Q: The target is an antibiotic biosynthesis monooxygenase from Actinomycetota, possibly a single domain of it, and the binder is a nanobody.

Target sequence: MIVVTEHRAGDDFLAPATQLLEVLAAAEGFISGQVGRSPDEPDIWIVSTRWRDVGSMRRGFGSFDAKVAAAPVMLSASDRVSAYEVLVQATPGELVDRSSDRA

Starting nanobody: QVQLQESGGGLVQPGGSLRLSCAASGDIDDIYFMGWYRQSPGKQRELVATIIGDSFTIHVYSVKGRFTISRENAKNAWYLQMNSLKPEDTGVYYCHAFLLSFSKSWGQGTQVTVSS

Folding the sequences together gives this model.
């Protein structure tokens, strides 16, 4: 499960986005996360997280501490679709077909 | 799925008050947080206030101290109390639910006009 949100914000976005990742990184089933900024449009940011499954993602974001950390970040999220199933995953020298599943 | 219905907008003089209401129905246990947004003429929709759980609130600086978001637990209803209204508060106000599925639900909007 992948969650990617897009944001238009100034440089003060990085601190709350980092705080959100710190809280989420403690959750069971969290795999990885990133905060990125477009080098060509530096007011455009993404927050990306990867989760073992839908259940772990919902429990991770669903804690009170996660909701408090997420609010200043997710309120500026665009209206684009943010949650994605992982269907194909590649690592160096490996390509894995991952069927859709539900927790 | 969550359905949202706003009410309580209208025309008011500067310094006046309005109370907006948002009634939610459907899968309300899926609501991650609720908020109020507004859209002024010629501008993008912007956050006004959000509430997490029953009582943790965030208000944007321009409305802090004048507006209060609140929740009525028994009615699945959220409110925006707007006091000391200014002409710059004029716009369409939208109730917004951010769901645990990362989808968003919006009401149709209610017009607030602050004019002498």
């Amino acid at each position: 499960m992948i969650v990617v949100t897009e944001h238009r914000a100034g440089d003060d976005f990085l601190a709350p986005a980092t705080q959100l990742l710190e809280v989420l990184a403690a959750a069971e089933g969290f795999i990885s996360g990133q905060v990125g900024r477009s080098p060509d449009e530096p007011d455009i940011w993404i927050v990306s997280t990867r989760w073992r499954d839908v259940g772990s993602m919902r429990r991770g974001f669903g804690s009170f501490d996660a909701k408090v950390a997420a609010a200043p970040v997710m309120l500026s999220a665009s209206d684009r679709v943010s949650a994605y199933e992982v269907l194909v995953q590649a690592t160096p020298g490996e390509l894995v077909d991952r069927s859709s599943d539900r927790a | 799925q969550v359905q949202l219905q706003e009410s309580g907008g209208g025309l008011v003089q500067p310094g006046g008050s309005l109370r907006l209401s948002c009634a939610a129905s459907g899968d309300i246990d899926d609501i991650y947080f609720m908020g109020w947004y507004r859209q002024s003429p010629g501008k993008q929709r912007e956050l006004v206030a959000t509430i997490i759980g029953d009582s943790f609130t965030i208000h944007v600086y321009s409305v802090k101290g004048r507006f209060t978001i609140s929740r009525e637990n028994a009615k699945n209803a959220w409110y925006l109390q707007m006091n000391s209204l200014k002409p710059e508060d004029t716009g369409v106000y939208y109730c917004h639910a951010f769901l645990l599925s990362f989808s968003k639900s919006w009401g149709q909007g209610t017009q607030v006009t602050v004019s002498s």

Where is the site?

A: It spans a helical stretch of the target, from Met57 to Leu75, the loop from Ala77 to Ala83, and Thr5 on a strand. Numbering is sequential along each chain, with no antibody scheme. All structures and binding changes here come from computation, not experiment. The starting nanobody, the initial running best, has no reliably modelled position on the target.

Q: What do the replacements Tyr32Phe in CDR1 and Ile52Tyr in CDR2 do?

A: They are predicted to impair binding and are dropped. One removes a hydroxyl and the other adds a ring, but without a dependable pose, contacts cannot explain the result.

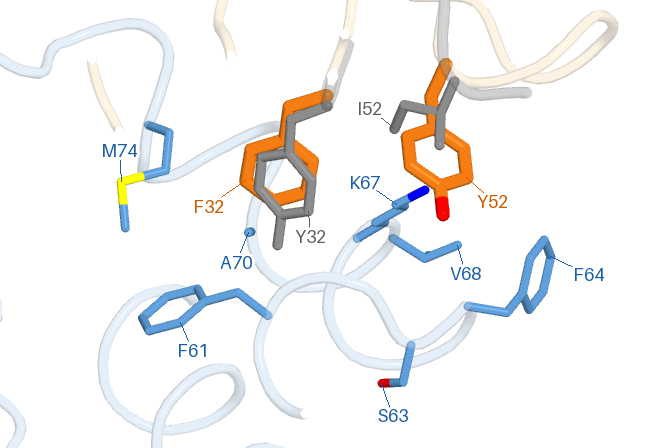
Tyr32Phe and Ile52Tyr near target Phe61, Phe64 and Lys67, with old side chains gray, new ones orange and target residues blue. These views use one predicted model apiece and draw its polar contacts as dashes; the text counts only contacts that most of the models share.

Q: And Leu100Lys with Lys104Thr, both in CDR3?

A: Predicted affinity decreases, so neither stays. The pair shifts a positive charge along the loop and removes a hydrophobic side chain; the placement remains uncertain.

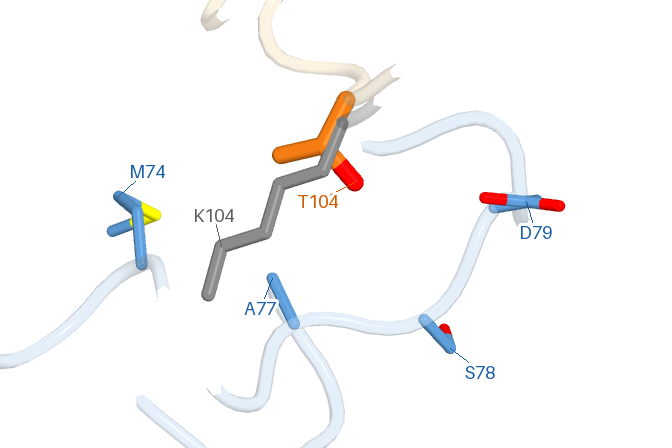
Lys104Thr near target Met74, Ala77 and Asp79, with the old binder laid onto the new pose.

Q: What about Tyr32Asn, Phe33Ala and Leu100Arg?

A: The modelled interaction gets weaker, and the starting design stands. Two CDR1 rings and a CDR3 leucine go at once, perhaps costing useful hydrophobic surface, though no trustworthy pose supports that reading.

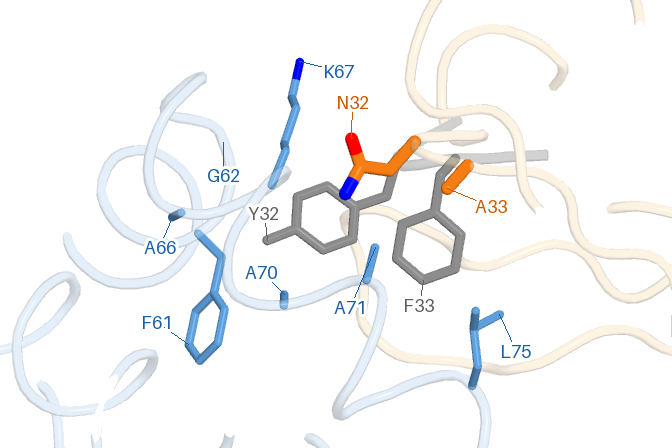
Tyr32Asn and Phe33Ala near target Phe61, Lys67 and Ala71.

Q: How do Phe102Arg and Lys104His in CDR3 fare?

A: They are predicted to improve binding, and this variant becomes the running best. A defined pose emerges: binder His104 rests against target Leu75 and Asp79 and hydrogen-bonds to the backbone of target Ala77. Binder Arg102 only grazes target residues 79 to 82. Histidine's compact, polar ring plausibly suits this junction of helix and loop, but the credit belongs to the pair.

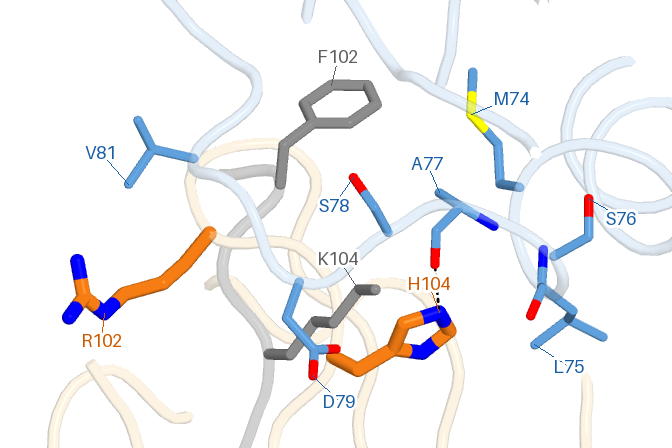
Lys104His and Phe102Arg near target Leu75, Ala77 and Asp79.

Q: What happens with Tyr32Val, Ile52Leu and Ser101Arg?

A: Predicted affinity decreases sharply, and all three are discarded. Binder Tyr32 lies against target Phe61, Lys67 and Ala70 and hydrogen-bonds to the Phe61 backbone; binder Ile52 touches target Lys67; binder Ser101 pairs backbones with target Ser82. The variant has no credible pose. Valine may be too short, or arginine too bulky.

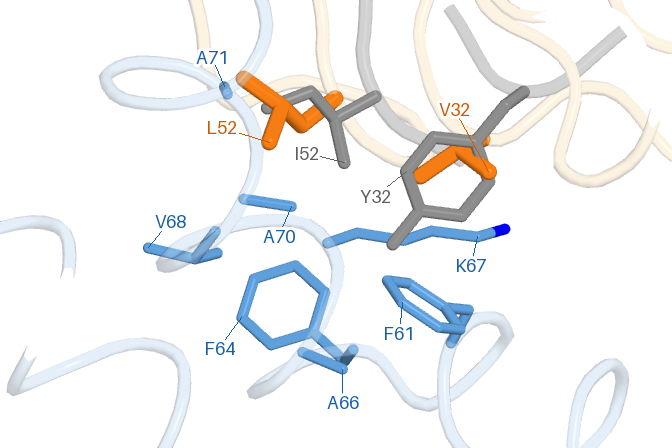
Tyr32Val and Ile52Leu near target Phe61, Phe64 and Lys67.

Q: And Tyr32Met, Ile58Asn and Ser101Ala?

A: The modelled interaction gets stronger, so all three join the running best. Binder Met32 keeps tyrosine's packing on target Phe61 and Lys67, without the hydrogen bond. Binder Ala101 merely brushes the target loop, and binder position 58 in CDR2 makes no lasting contact either way. Binder Phe33 trades target Ala70 for Met74, while binder Ile52 and Leu100 reach target Val68 and Val3, respectively. Flexible methionine may let this hydrophobic face settle, though its contribution is not isolated.

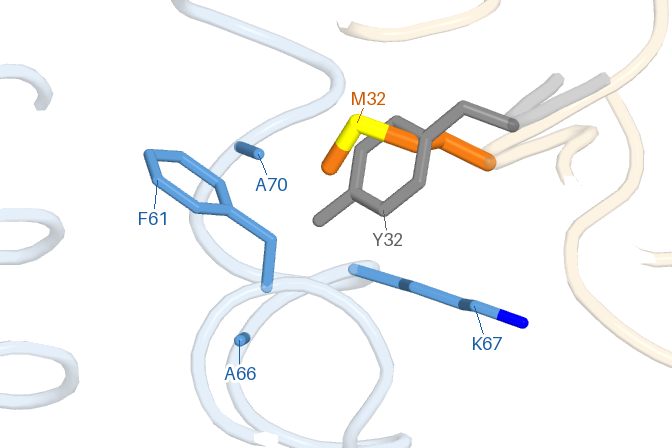
Tyr32Met near target Phe61, Lys67 and Ala70.

Q: What comes of Phe56Leu in CDR2 with Ser103Asn in CDR3?

A: Predicted binding is essentially unchanged, and the running best stays. Binder Leu56 covers target Phe64 and Val68, as phenylalanine does. Binder Asn103 keeps serine's hydrogen bond to the target Ser78 backbone and adds others to the target Arg80 backbone and Ser82, but loses packing on target Asp79. Extra hydrogen bonds bring no net predicted gain here.

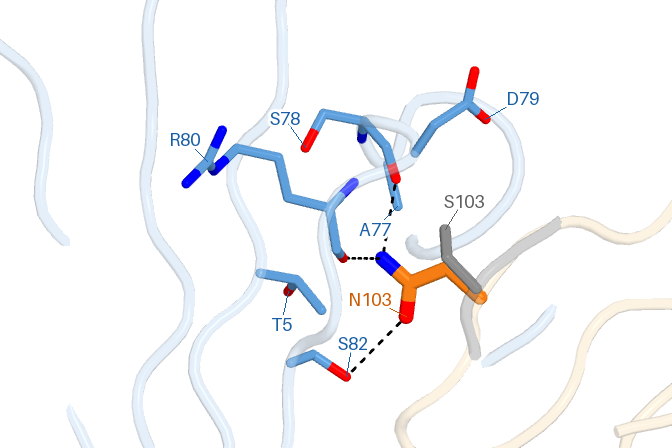
Ser103Asn near target Ser78, Arg80 and Ser82.

Q: What about Met32Lys, Ala101Tyr and Ser103Arg?

A: They are predicted to weaken binding greatly and are rejected. The pose becomes unreliable. Lysine would put a positive charge where binder Met32 meets target Phe61 and Lys67, and two large side chains replace small ones along the target loop. Repulsion and crowding are both plausible.

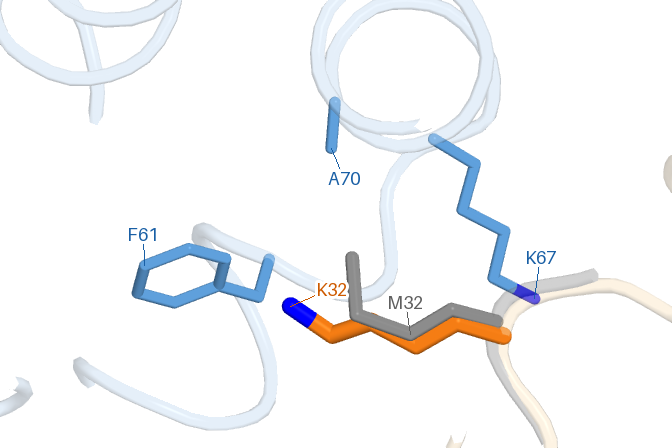
Met32Lys near target Phe61 and Lys67, with the variant laid onto the earlier design's pose.

Q: How does Ile52Val with Leu100Arg do?

A: The modelled interaction gets much weaker, so the pair is dropped. In the running best, binder Leu100 nestles against target Val3, Met57 and Phe61, and its backbone hydrogen-bonds to target Ser82. The variant docks differently: binder Arg100 has no lasting contact, and binder position 52 leaves target Phe64, Lys67 and Val68 for Pro16 and Pro72.

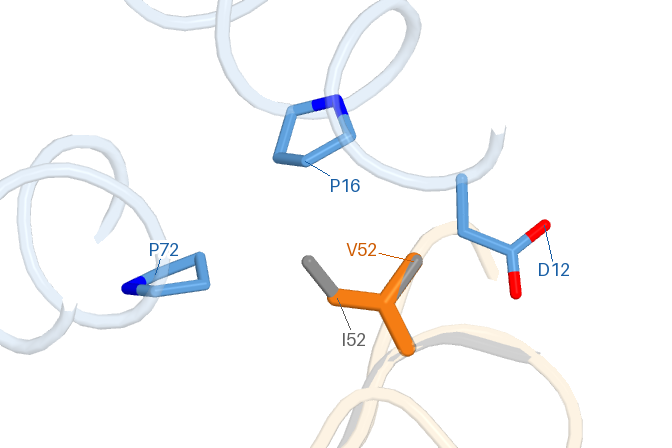
Ile52Val near target Pro16 and Pro72, with the old binder laid onto the new pose.

Q: And Ile52Val alone?

A: Predicted affinity increases, making this the running best. Valine, one carbon smaller, touches the same target Phe64, Lys67 and Val68, so the contacts do not explain the gain. The comparison does pin the previous variant's loss on Leu100Arg, probably because a charge suits that hydrophobic patch poorly.

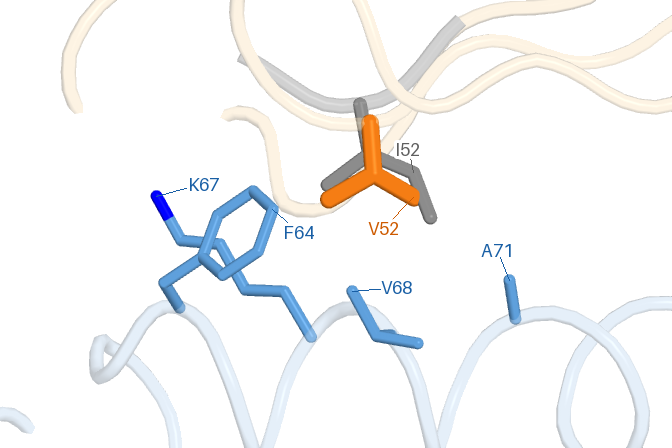
Ile52Val near target Phe64, Lys67 and Val68.

Q: What does Ile31Gln in CDR1 do?

A: It is predicted to impair binding severely and is not kept. Binder Ile31 only skims target Lys67, yet with glutamine no firm pose remains. So light a contact hardly explains this; isoleucine may support the shape of CDR1.

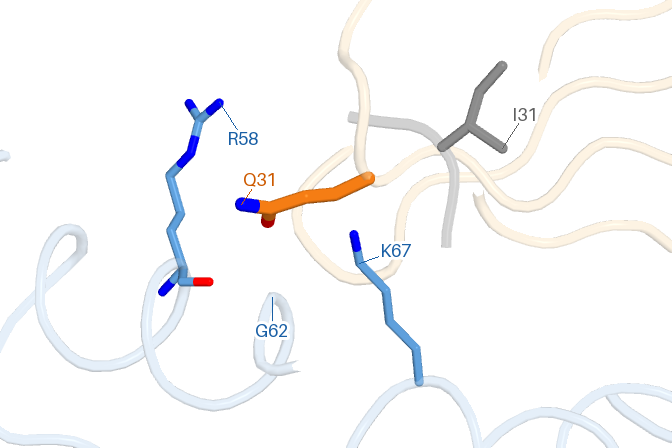
Ile31Gln near target Arg58, Gly62 and Lys67.

Q: How about Phe98Tyr and Leu99Val in CDR3?

A: Together they are predicted to strengthen binding, and both enter the running best. Binder Tyr98 lies on target Met74 and Ala77, just as phenylalanine does, and binder position 99 still has no persistent contact. The neighbours shift: binder Leu100 gains packing on target Arg58 while losing target Val3 and its bond to target Ser82, whose backbone now pairs with binder Ala101. The benefit may come from reseating CDR3.

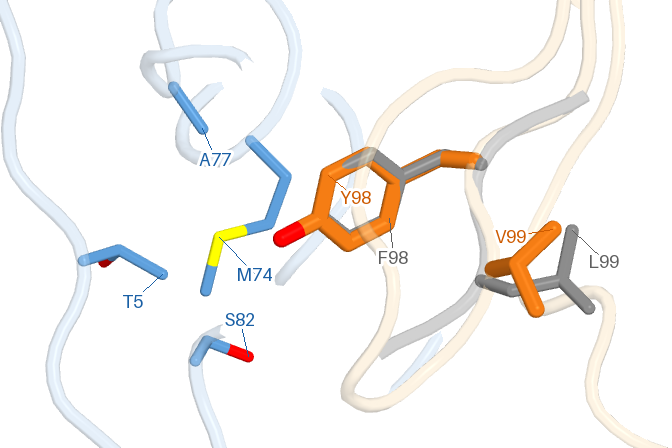
Phe98Tyr and Leu99Val near target Thr5, Met74 and Ala77.

Q: And Ile28Val in CDR1?

A: Predicted affinity stays about level, and isoleucine remains. Neither side chain consistently reaches the target, which fits the lack of effect.

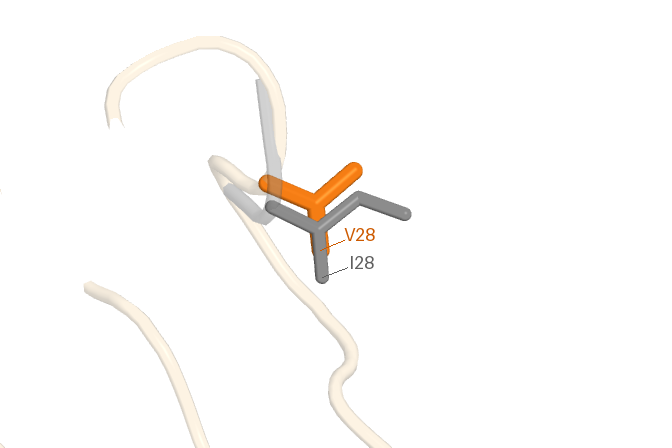
Ile28Val, with no target residue close enough to be drawn.

Q: What follows from Asp30Ser in CDR1 with Phe56Gln?

A: The modelled interaction gets weaker, and neither is adopted. Binder Asp30 loses its salt bridge with target Arg58, and binder Leu100 also slips off that arginine. Binder Gln56 still touches target Phe64 and Val68, but offers a polar amide to hydrophobic partners. Either replacement could be responsible.

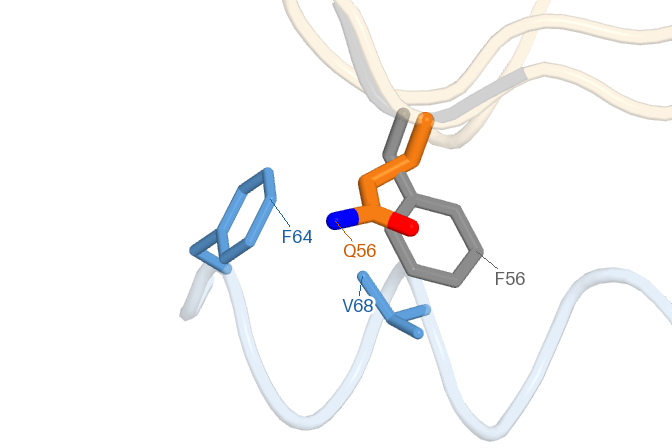
Phe56Gln near target Phe64 and Val68.

Q: What about Leu100Tyr?

A: Predicted affinity decreases, so leucine stays. Binder Tyr100 keeps target Arg58 and Phe61 and adds target Met57, while binder Ala101 gains a backbone bond to target Ala83. The added contacts do not explain a loss; the larger, rigid ring may simply fit less comfortably.

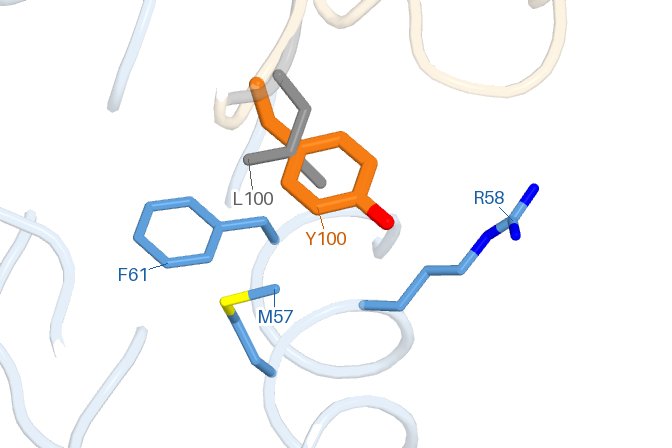
Leu100Tyr near target Met57, Arg58 and Phe61.

Q: And Ser103Gly?

A: The modelled interaction hardly changes, and serine is retained. Glycine gives up the hydrogen bond to the target Ser78 backbone and the packing on target Asp79, so those contacts appear dispensable.

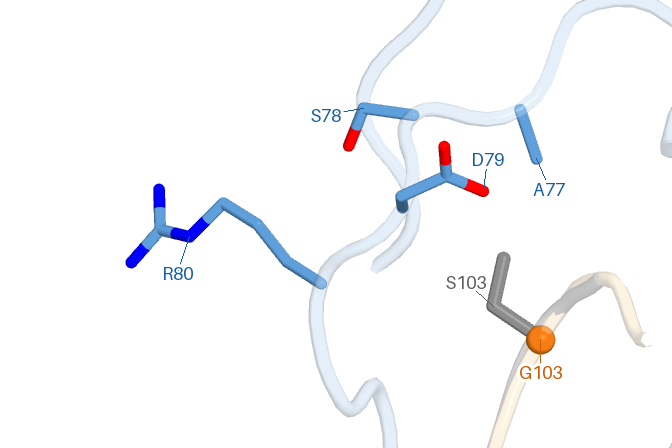
Ser103Gly near target Ser78 and Asp79.

Q: How do Tyr98Phe and Ala101Ser fare?

A: Restoring these two starting residues is predicted to weaken binding, so the running best holds. Binder Phe98 still meets target Met74 and Ala77, and binder Ser101 still pairs backbones with target Ser82. Binder Leu100, however, exchanges its packing on target Arg58 for a backbone bond to target Ser82. That shift may matter, but cannot be assigned to either replacement.

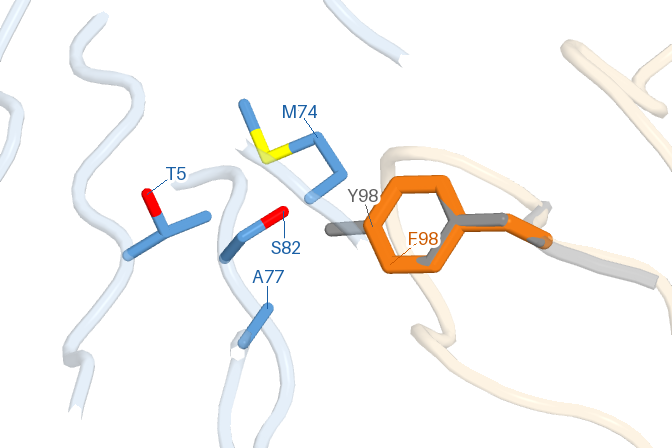
Tyr98Phe near target Thr5, Met74 and Ala77.

Q: What do Ile31Tyr and Ala101Thr do?

A: They are predicted to impair binding and are left out. Binder Tyr31 gains a hydrogen bond from its backbone to target Lys67, but binder Thr101 loses the backbone pairing with target Ser82. Target Arg58 loses both its salt bridge to binder Asp30 and its packing with binder Leu100. Either larger side chain might nudge the loops out of place.

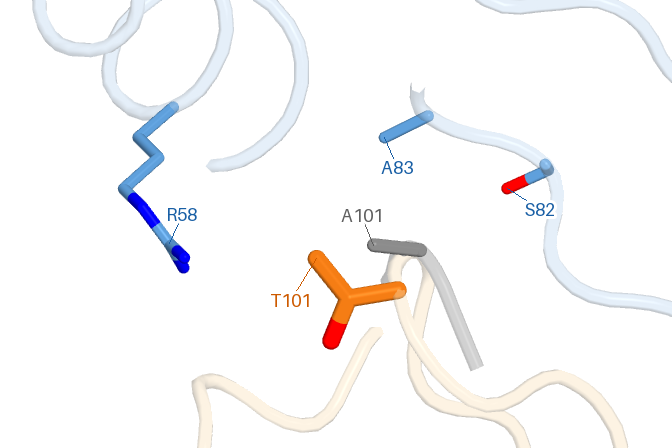
Ala101Thr near target Arg58, Ser82 and Ala83.

Q: Which design is best overall?

A: The one carrying Tyr32Met, Ile52Val, Ile58Asn, Phe98Tyr, Leu99Val, Ser101Ala, Phe102Arg and Lys104His. Its predicted binding is far stronger than the starting nanobody's, and its interface is confidently modelled.

Final sequence: QVQLQESGGGLVQPGGSLRLSCAASGDIDDIMFMGWYRQSPGKQRELVATIVGDSFTNHVYSVKGRFTISRENAKNAWYLQMNSLKPEDTGVYYCHAYVLARSHSWGQGTQVTVSS

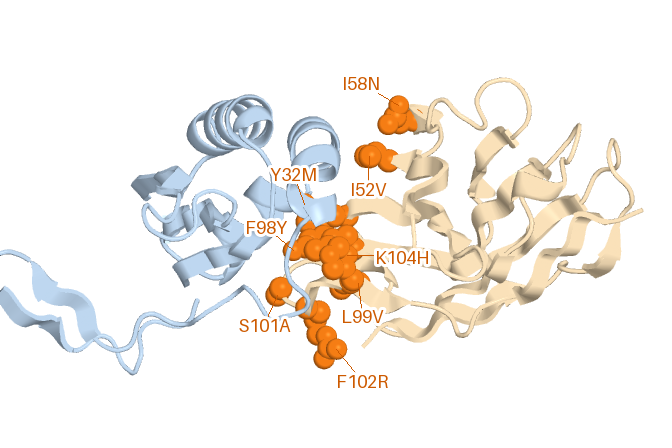
The whole final complex, with the target pale blue, the binder pale orange and side chains that differ from the start as orange spheres.

Q: What does this target want from a binder?

A: The predictions favor hydrophobic cover for its helices. Binder Met32 and Leu100 share target Phe61; binder Val52 and Phe56 cover target Phe64 and Val68; binder Phe33, Tyr98 and framework Leu47 gather around target Met74 and Leu75. Size matters, with valine preferred to isoleucine at binder position 52 and leucine to tyrosine at 100.

Around that core, the favored design has acidic Asp30 facing target Arg58, small Ala101 pairing backbones with target Ser82, and His104 bonding to the target Ala77 backbone, although none of these is tested alone. Binder positions 28 and 103 tolerate the replacements tried.

The predictions argue most clearly against arginine at binder position 100 and glutamine at 31, where isoleucine is best kept. Less certainly, since they come with other replacements, they disfavor lysine or valine at 32 and bulky side chains at 101.